# Nanobody design against a DUF1376 domain-containing protein

The target is a DUF1376 domain-containing protein from Candidatus Uhrbacteria.

Target sequence: MAEIETPKIDRGQERLSFPNDRKPKDEELEETKITNQWLKEKGPYFAACILLYQHWKINNDLSPSAPLALFGDVFREFDGNRAIKQDYISRAEVWLRKKFPDDFGNTY

Starting nanobody (both chains are numbered sequentially, without an antibody scheme): QVQLVETGGGLVQPGGSLKLSCAASGSISRFVFMGWYRQAPGKQRELVATMDDDGFTFSEDSVKGRFTISRDNAKNTVYLQMNSLKPEDTAVYYCNAIGLRRRLLDYWGQGTQVTVSS

Co-folded model of the target and the binder:
């Protein structure tokens, strides 16, 4: 079962990854740093999922406006097509709610 | 520890087919995304196809209709069926898996060569 913790903000630094306990016993790899280059390489669907997830972990809400703006900054090829960008963010919300059902009161 | 091992690459003529496999050691239930990327000589690595843990897929336009990603959860294995291969598909193909547990972890295989040549 995955455990999700709120990201920490250190002095003078902003962490885009999800800090957790000290290096866990069953995981030895370093935490992945999330950059615009990394998001672009992963493609628009995955990037939308991660941007919405990061927003949710920091702000404890699913308001799409900031994730949508960040998504648009990564994928400039969608400039002028708000509907495509909104579709990616909406699909990401479906994914996020399914992945963390305890946090969203899933009644399915 | 997670290790990803790709197999199935090789030399094939244009129009031919290959099926790539990527076996993951460790817990596959932690992978929220699995996918395939490729890197041709002198080019940046690019996404080919990805699949989330619900089976939703995304593929680059250049491979849509020709390549199909699939998973076998019992074997912790992701596949890429590549049909109607073209010389521009020549590249090293990499398996990628994303874990989301306490933190986001990005796992890569060592790659398998696919060469499409007449």
């Amino acid at each position: 079962m995955a455990e999700i913790e709120t990201p920490k903000i250190d002095r003078g630094q902003e962490r885009l990854s999800f800090p957790n306990d000290r290096k866990p016993k069953d995981e030895e790899l370093e935490e992945t740093k999330i950059t615009n280059q990394w998001l672009k390489e992963k493609g628009p669907y995955f990037a939308a999922c991660i941007l919405l997830y990061q927003h949710w972990k920091i702000n404890n809400d699913l308001s799409p406006s900031a994730p949508l703006a960040l998504f648009g900054d990564v994928f400039r090829e969608f400039d002028g097509n708000r509907a495509i960008k909104q579709d990616y963010i909406s699909r990401a919300e479906v994914w996020l709610r399914k992945k963390f059902p305890d946090d969203f009161g899933n009644t399915y | 520890q997670v290790q990803l091992v790709e197999t199935g690459g090789g030399l094939v003529q244009p129009g031919g087919s290959l099926k790539l496999s990527c076996a993951a050691s460790g817990s596959i239930s932690r992978f929220v995304f699995m996918g395939w990327y490729r890197q041709a000589p002198g080019k940046q690595r690019e996404l080919v196809a990805t699949m989330d843990d619900d089976g939703f897929t995304f593929s680059e336009d250049s491979v849509k209709g020709r390549f199909t990603i699939s998973r076998d959860n019992a074997k912790n294995t992701v596949y890429l069926q590549m049909n109607s291969l073209k010389p521009e598909d020549t590249a090293v193909y990499y398996c990628n898996a994303i874990g989301l547990r306490r933190r986001l972890l990005d796992y890569w295989g060592q790659g398998t060569q696919v060469t499409v040549s007449s």

All structures and outcomes here are computed predictions, and none has been measured in the laboratory.

## Step 1: Phe33 to Ile

The binder's Phe33, in CDR1, rests against target Tyr45, Phe46, Cys49 and Trp95. What happens when its ring becomes a smaller, branched side chain?

Result: Predicted affinity is about the same, so the starting design remains the parent, the best so far. Ile33 reaches only Phe46. As the pose shifts, binder Asp53 loses its hydrogen bond to Trp95 while Asp54 gains a salt bridge to target Lys99, which may compensate.

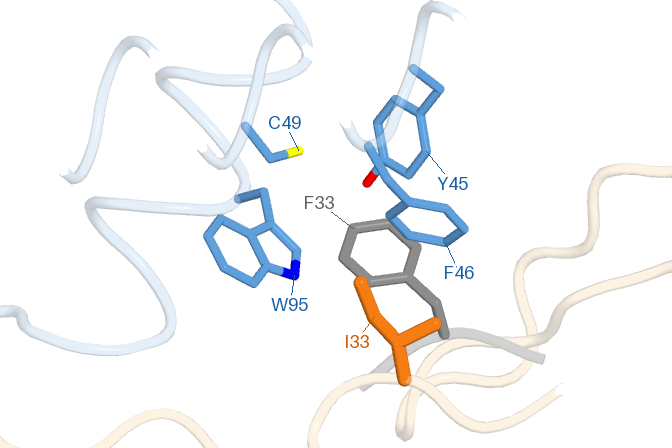
Phe33 to Ile beside target Tyr45, Phe46, Cys49 and Trp95, with the old side chain gray, the new one orange and target residues blue. Only one of the repeated predictions is pictured each time, with dashes for its possible hydrogen bonds; the description keeps to bonds found in a majority of the models.

## Step 2: Asp106 to Pro

Asp106, in CDR3, lies against target Thr32 and Trp38, hydrogen-bonding to the first through its backbone and also to the second. It forms a salt bridge with target Lys42. How does proline fare here?

Result: Computed binding goes down sharply, and the variant cannot be placed reliably. Proline has neither a polar side chain nor a backbone NH, so it probably disrupts this network.

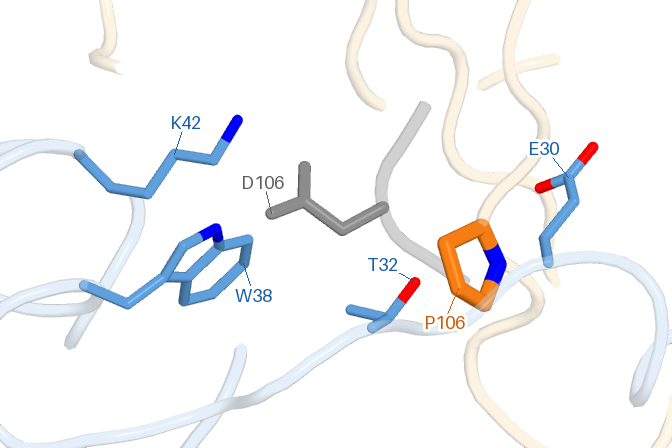
Asp106 to Pro, with target Thr32, Trp38 and Lys42.

## Step 3: Arg101 to Lys and Asp106 to Asn

In CDR3, Arg101 only grazes target Ile4, while Asp106 engages Thr32, Trp38 and Lys42. What follows from swapping one positive residue for another and neutralizing the aspartate?

Result: The variant underperforms in silico, with no dependable pose. Weaker attraction to Lys42 could contribute, but neither change can be blamed alone.

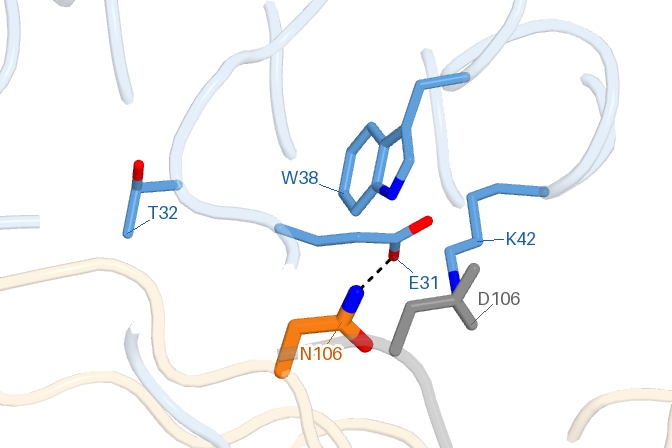
Asp106 to Asn, with target Thr32, Trp38 and Lys42.

## Step 4: Asp106 to Leu

Leucine branches like aspartate but is nonpolar. How does it suit Asp106's place among target Thr32, Trp38 and Lys42?

Result: This is a far poorer predicted binder, and its placement is uncertain. Leucine keeps the backbone NH, so the likely trouble is greasy bulk beside polar partners.

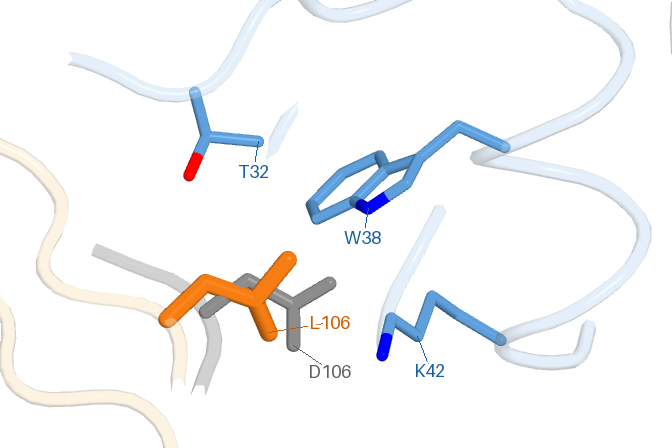
Asp106 to Leu, laid onto the parent's pose, with target Thr32, Trp38 and Lys42.

## Step 5: Phe33 to Tyr and Arg102 to Gly

Phe33 meets target Tyr45, Phe46, Cys49 and Trp95, whereas CDR3's Arg102 just brushes Glu3. What comes of adding a hydroxyl to one and removing the other's side chain?

Result: Computed binding holds steady, and the parent stays. Tyr33 contacts target Lys42 and Phe46, and Gly102 skims Tyr53. New contacts from binder Val32, Tyr37 and Leu47 may offset those the ring gives up.

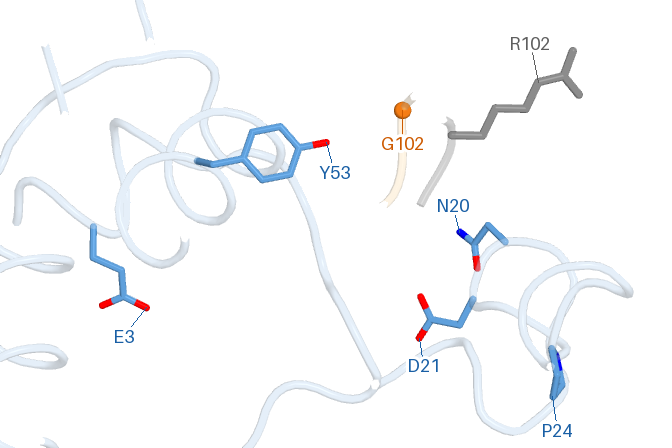
Arg102 to Gly, with target Glu3, Asn20, Asp21, Pro24 and Tyr53.

## Step 6: Asp53 to Val

CDR2's Asp53 hydrogen-bonds to target Trp95 and forms a salt bridge with Lys99. What does a small hydrophobic residue do here?

Result: The design is predicted to bind more weakly. In a shifted pose, Val53 still touches Lys99 but makes neither polar interaction. The salt bridge is probably the greater loss, since the hydrogen bond also disappears in step 1 without net cost.

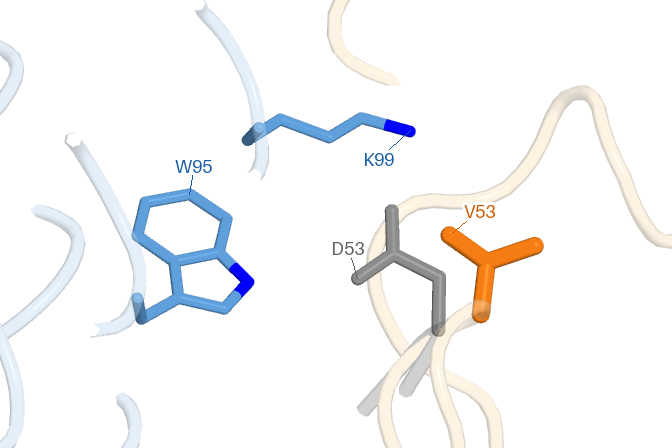
Asp53 to Val, with target Trp95 and Lys99.

## Step 7: Leu104 to Pro

Leu104, in CDR3, nestles against target Thr32, Trp38 and Ile50, and its backbone hydrogen-bonds to Thr32. How does this position respond to proline?

Result: Predicted affinity is essentially unchanged, so the parent is retained. The pose moves, but Pro104 keeps the backbone bond and meets target Ile34, Trp38 and Ile50. Its nonpolar ring apparently serves much as leucine does.

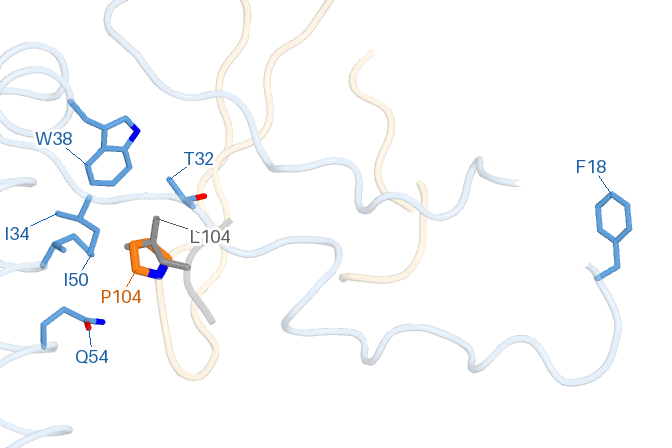
Leu104 to Pro, with target Thr32, Ile34, Trp38 and Ile50.

## Step 8: Phe33 to Leu and Asp106 to Pro

Phe33 sits on the target's aromatic patch of Tyr45, Phe46 and Trp95, and Asp106 links to Thr32, Trp38 and Lys42. What happens when both change?

Result: Predicted affinity is much lower, and no trustworthy pose emerges. Pro106 alone produces a large drop in step 2, so this says little about Leu33.

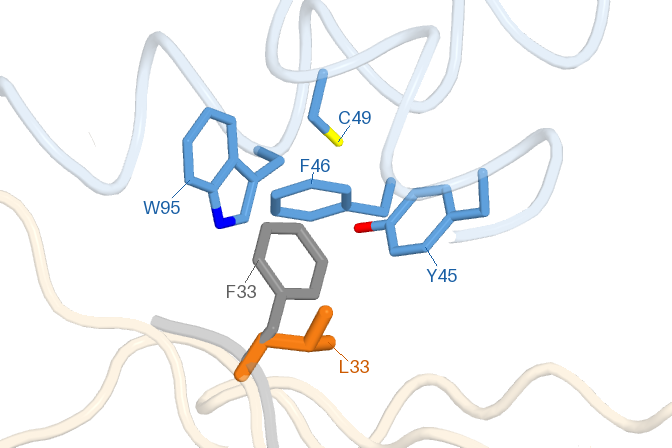
Phe33 to Leu, laid onto the parent's pose, with target Tyr45, Phe46, Cys49 and Trp95.

## Step 9: Phe56 to Trp and Asn96 to Glu

CDR2's Phe56 leans on target Tyr45 and Arg91, and CDR3's Asn96 hydrogen-bonds to Lys42. What do a larger ring and a negative charge bring?

Result: Computed binding goes down, leaving the pose unresolved. Although glutamate could in principle pair with lysine, either larger side chain might fit badly, and no contacts are available to tell which.

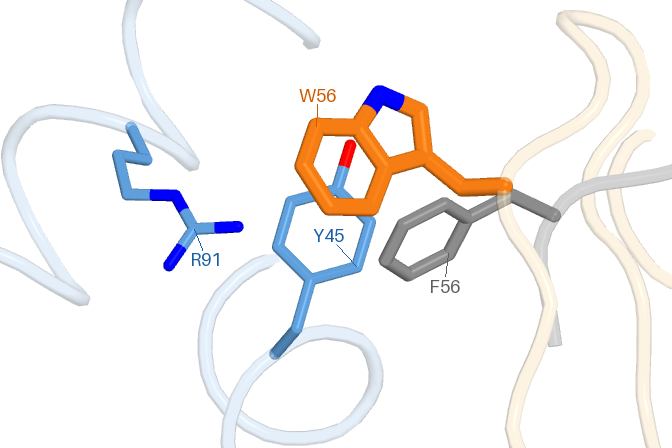
Phe56 to Trp, with target Tyr45 and Arg91.

## Step 10: Phe33 to Leu, Leu100 to Phe and Asp106 to Pro

CDR3's Leu100 touches the target's Tyr53, Trp95 and Phe100. Binder Phe33 covers the aromatic patch, and Asp106 holds its polar network. How does the triple change behave?

Result: It underperforms badly in silico and lacks a credible pose. Pro106 is again a sufficient explanation, so the effect of the new ring remains unknown.

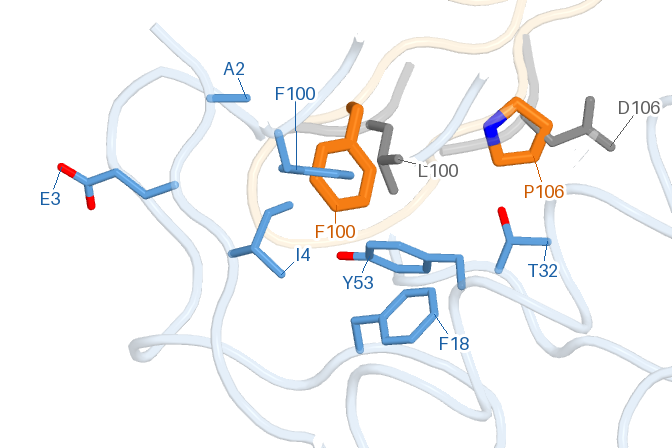
Leu100 to Phe and Asp106 to Pro, laid onto the parent's pose, with target Phe18, Thr32, Tyr53 and Phe100.

## Step 11: Thr50 to Asn

Thr50, in CDR2, has no consistent contact with the target. What difference does an amide side chain make?

Result: The variant is predicted to bind more tightly and becomes the parent. Asn50 hydrogen-bonds to the backbone of target Lys42, probably because it reaches farther than threonine. The gain comes even though the shifted pose costs binder Asp53 its bond to Trp95.

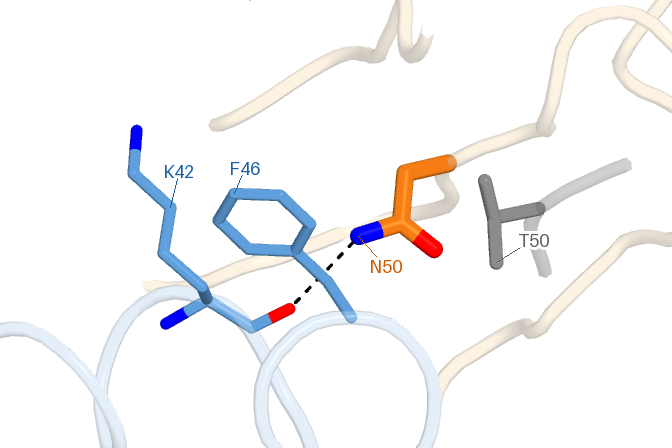
Thr50 to Asn, with target Lys42 and Phe46.

## Step 12: Phe33 to Leu and Leu104 to Ile

Phe33 still meets target Tyr45, Phe46, Cys49 and Trp95, while Leu104 contacts Thr32, Trp38 and Ile50. What does reshaping both hydrophobic residues do?

Result: Computed binding goes up, and both changes are carried forward. Leu33 touches target Phe46 and Trp95. Ile104 meets Ile34, Ile50 and Tyr53 and adds a backbone-to-backbone hydrogen bond with Thr32. As the pose adjusts, binder Asp53 regains its bond to Trp95, Asn50 reaches Phe46 and Ile98 reaches Trp38. A snugger overall fit seems likely, though the credit cannot be divided.

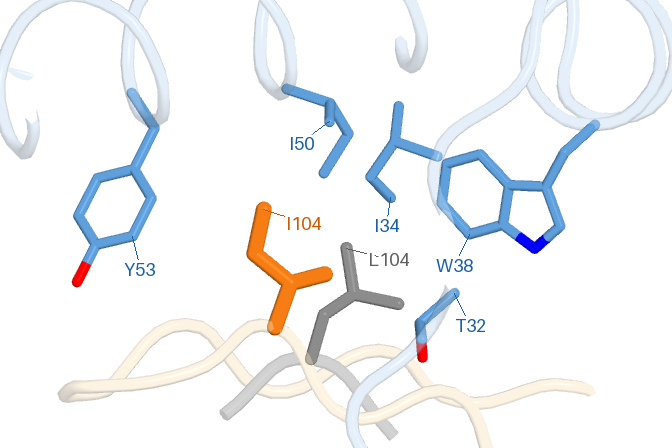
Leu104 to Ile, with target Thr32, Ile34, Trp38, Ile50 and Tyr53.

## Step 13: Ile28 to Tyr, Ser29 to Phe and Arg101 to Pro

In CDR1, Ile28 only skims target Leu29, and Ser29 has no lasting partner. The backbone of binder Arg101 now hydrogen-bonds to target Tyr53. What is the effect of two aromatic rings and a proline?

Result: The variant outperforms in silico and becomes the parent. Tyr28 lies along the target loop from Asp21 to Pro24, and Phe29 meets target Gly105. Pro101 makes only glancing contacts, while in the shifted pose binder Leu100 takes over the backbone bond to Tyr53. The rings may help by widening the interface, and proline by stiffening CDR3, but none is tested alone.

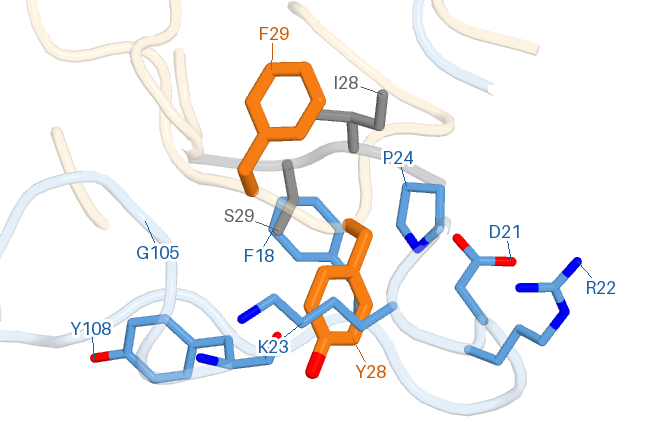
Ile28 to Tyr and Ser29 to Phe, with the old binder laid onto the new pose, beside target Asp21 to Pro24 and Gly105.

## Step 14: Asp52 to Tyr and Asp53 to Tyr

CDR2's Asp52 hydrogen-bonds to target Tyr45 and touches Trp95, while Asp53 bonds to Trp95 and pairs with Lys99. How do aromatic rings compare here?

Result: The design is predicted to bind far more weakly, with no reliable placement. The pair probably adds too much bulk while removing charge that suits the target's nearby lysines.

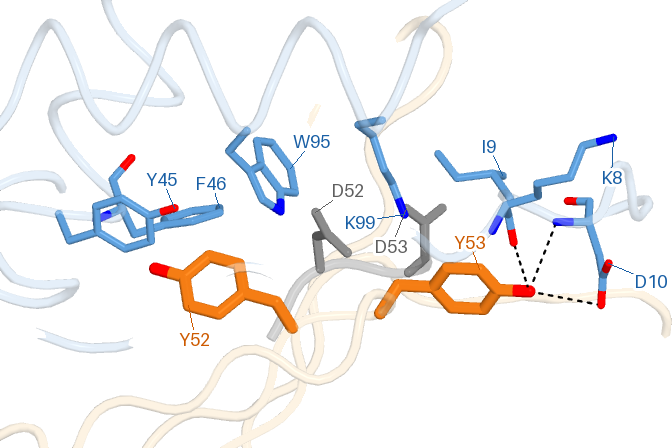
Asp52 to Tyr and Asp53 to Tyr, with target Tyr45, Phe46, Trp95 and Lys99.

## Step 15: Ile98 to Leu

CDR3's Ile98 fits against target Trp38, Lys42 and Phe46. Does moving its branch point matter?

Result: Predicted affinity is lower. Leu98 keeps Trp38 and Phe46 but trades Lys42 for Ile50, and the pose shifts. Despite some new contacts, binder Phe29 leaves target Gly105, Leu100 leaves target Phe104, and Arg103 loses a hydrogen bond to target Asp26. Isoleucine's shape may seat the binder better.

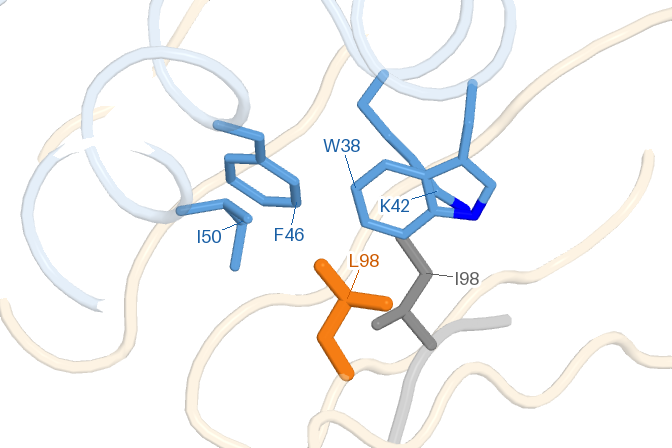
Ile98 to Leu, with target Trp38, Lys42, Phe46 and Ile50.

## Step 16: Arg102 to Asn

Arg102 now forms a salt bridge with target Asp26 and hydrogen-bonds through its backbone to Lys57. What happens with a shorter, neutral residue?

Result: The variant performs about equally in silico and is not adopted. Asn102 only brushes target Arg11 and Tyr53, and the shifted pose loses more contacts elsewhere than it gains. The contacts do not explain the tie, though exposed salt bridges often contribute little.

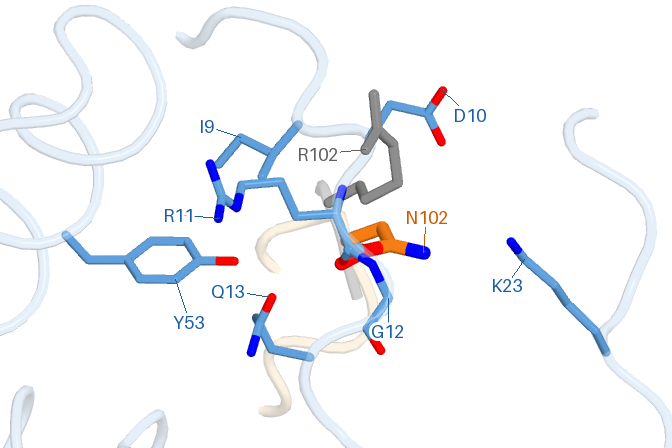
Arg102 to Asn, with target Arg11, Lys23 and Tyr53.

## Step 17: Asp106 to Ser

Asp106 still engages target Thr32, Trp38 and Lys42. How does a small hydroxyl side chain compare?

Result: Computed binding stays level, and the parent stands. In a shifted pose, Ser106 keeps its contact and backbone bond with Thr32 but loses Trp38 and Lys42. Charge therefore seems dispensable in this parent, and a small polar residue that preserves the backbone bond may be enough.

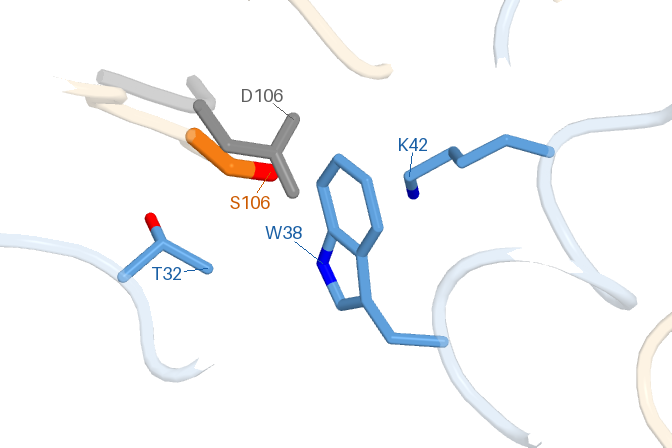
Asp106 to Ser, with target Thr32, Trp38 and Lys42.

## The resulting design

The best design comes from step 13 and carries Tyr28, Phe29, Leu33, Asn50, Pro101 and Ile104. It is a far better predicted binder than the starting nanobody, and its interface is modelled with confidence.

Final sequence: QVQLVETGGGLVQPGGSLKLSCAASGSYFRFVLMGWYRQAPGKQRELVANMDDDGFTFSEDSVKGRFTISRDNAKNTVYLQMNSLKPEDTAVYYCNAIGLPRRILDYWGQGTQVTVSS

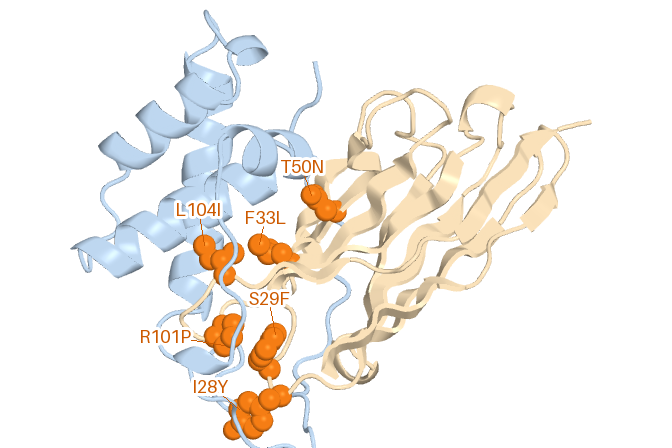
The final complex, with the target pale blue, the binder pale orange and side chains that differ from the start as orange spheres.

## What this target wants from a binder

The predictions favor hydrophobic side chains against the target's helices. Binder Leu33 meets Phe46 and Trp95, Ile98 meets Trp38 and Phe46, and Ile104 meets Ile50 and Tyr53. Positions 33 and 104 accept several shapes, whereas 98 prefers isoleucine to leucine. Aromatic residues at binder 28 and 29, introduced together with Pro101, extend the interface onto target loops.

Around this core, the predictions favor well-placed polar groups. These are Asn50 toward the backbone of target Lys42, aspartates at binder 52 to 54 facing Tyr45, Trp95, Lys98 and Lys99, and backbone hydrogen bonds from binder 104 and 106 to Thr32. Position 106 suits aspartate or serine, while 102 appears permissive.

They disfavor proline or leucine at binder 106, valine at 53, and paired tyrosines at 52 and 53. Trp56 with Glu96, and Lys101 with Asn106, are also disfavored, though only as combinations.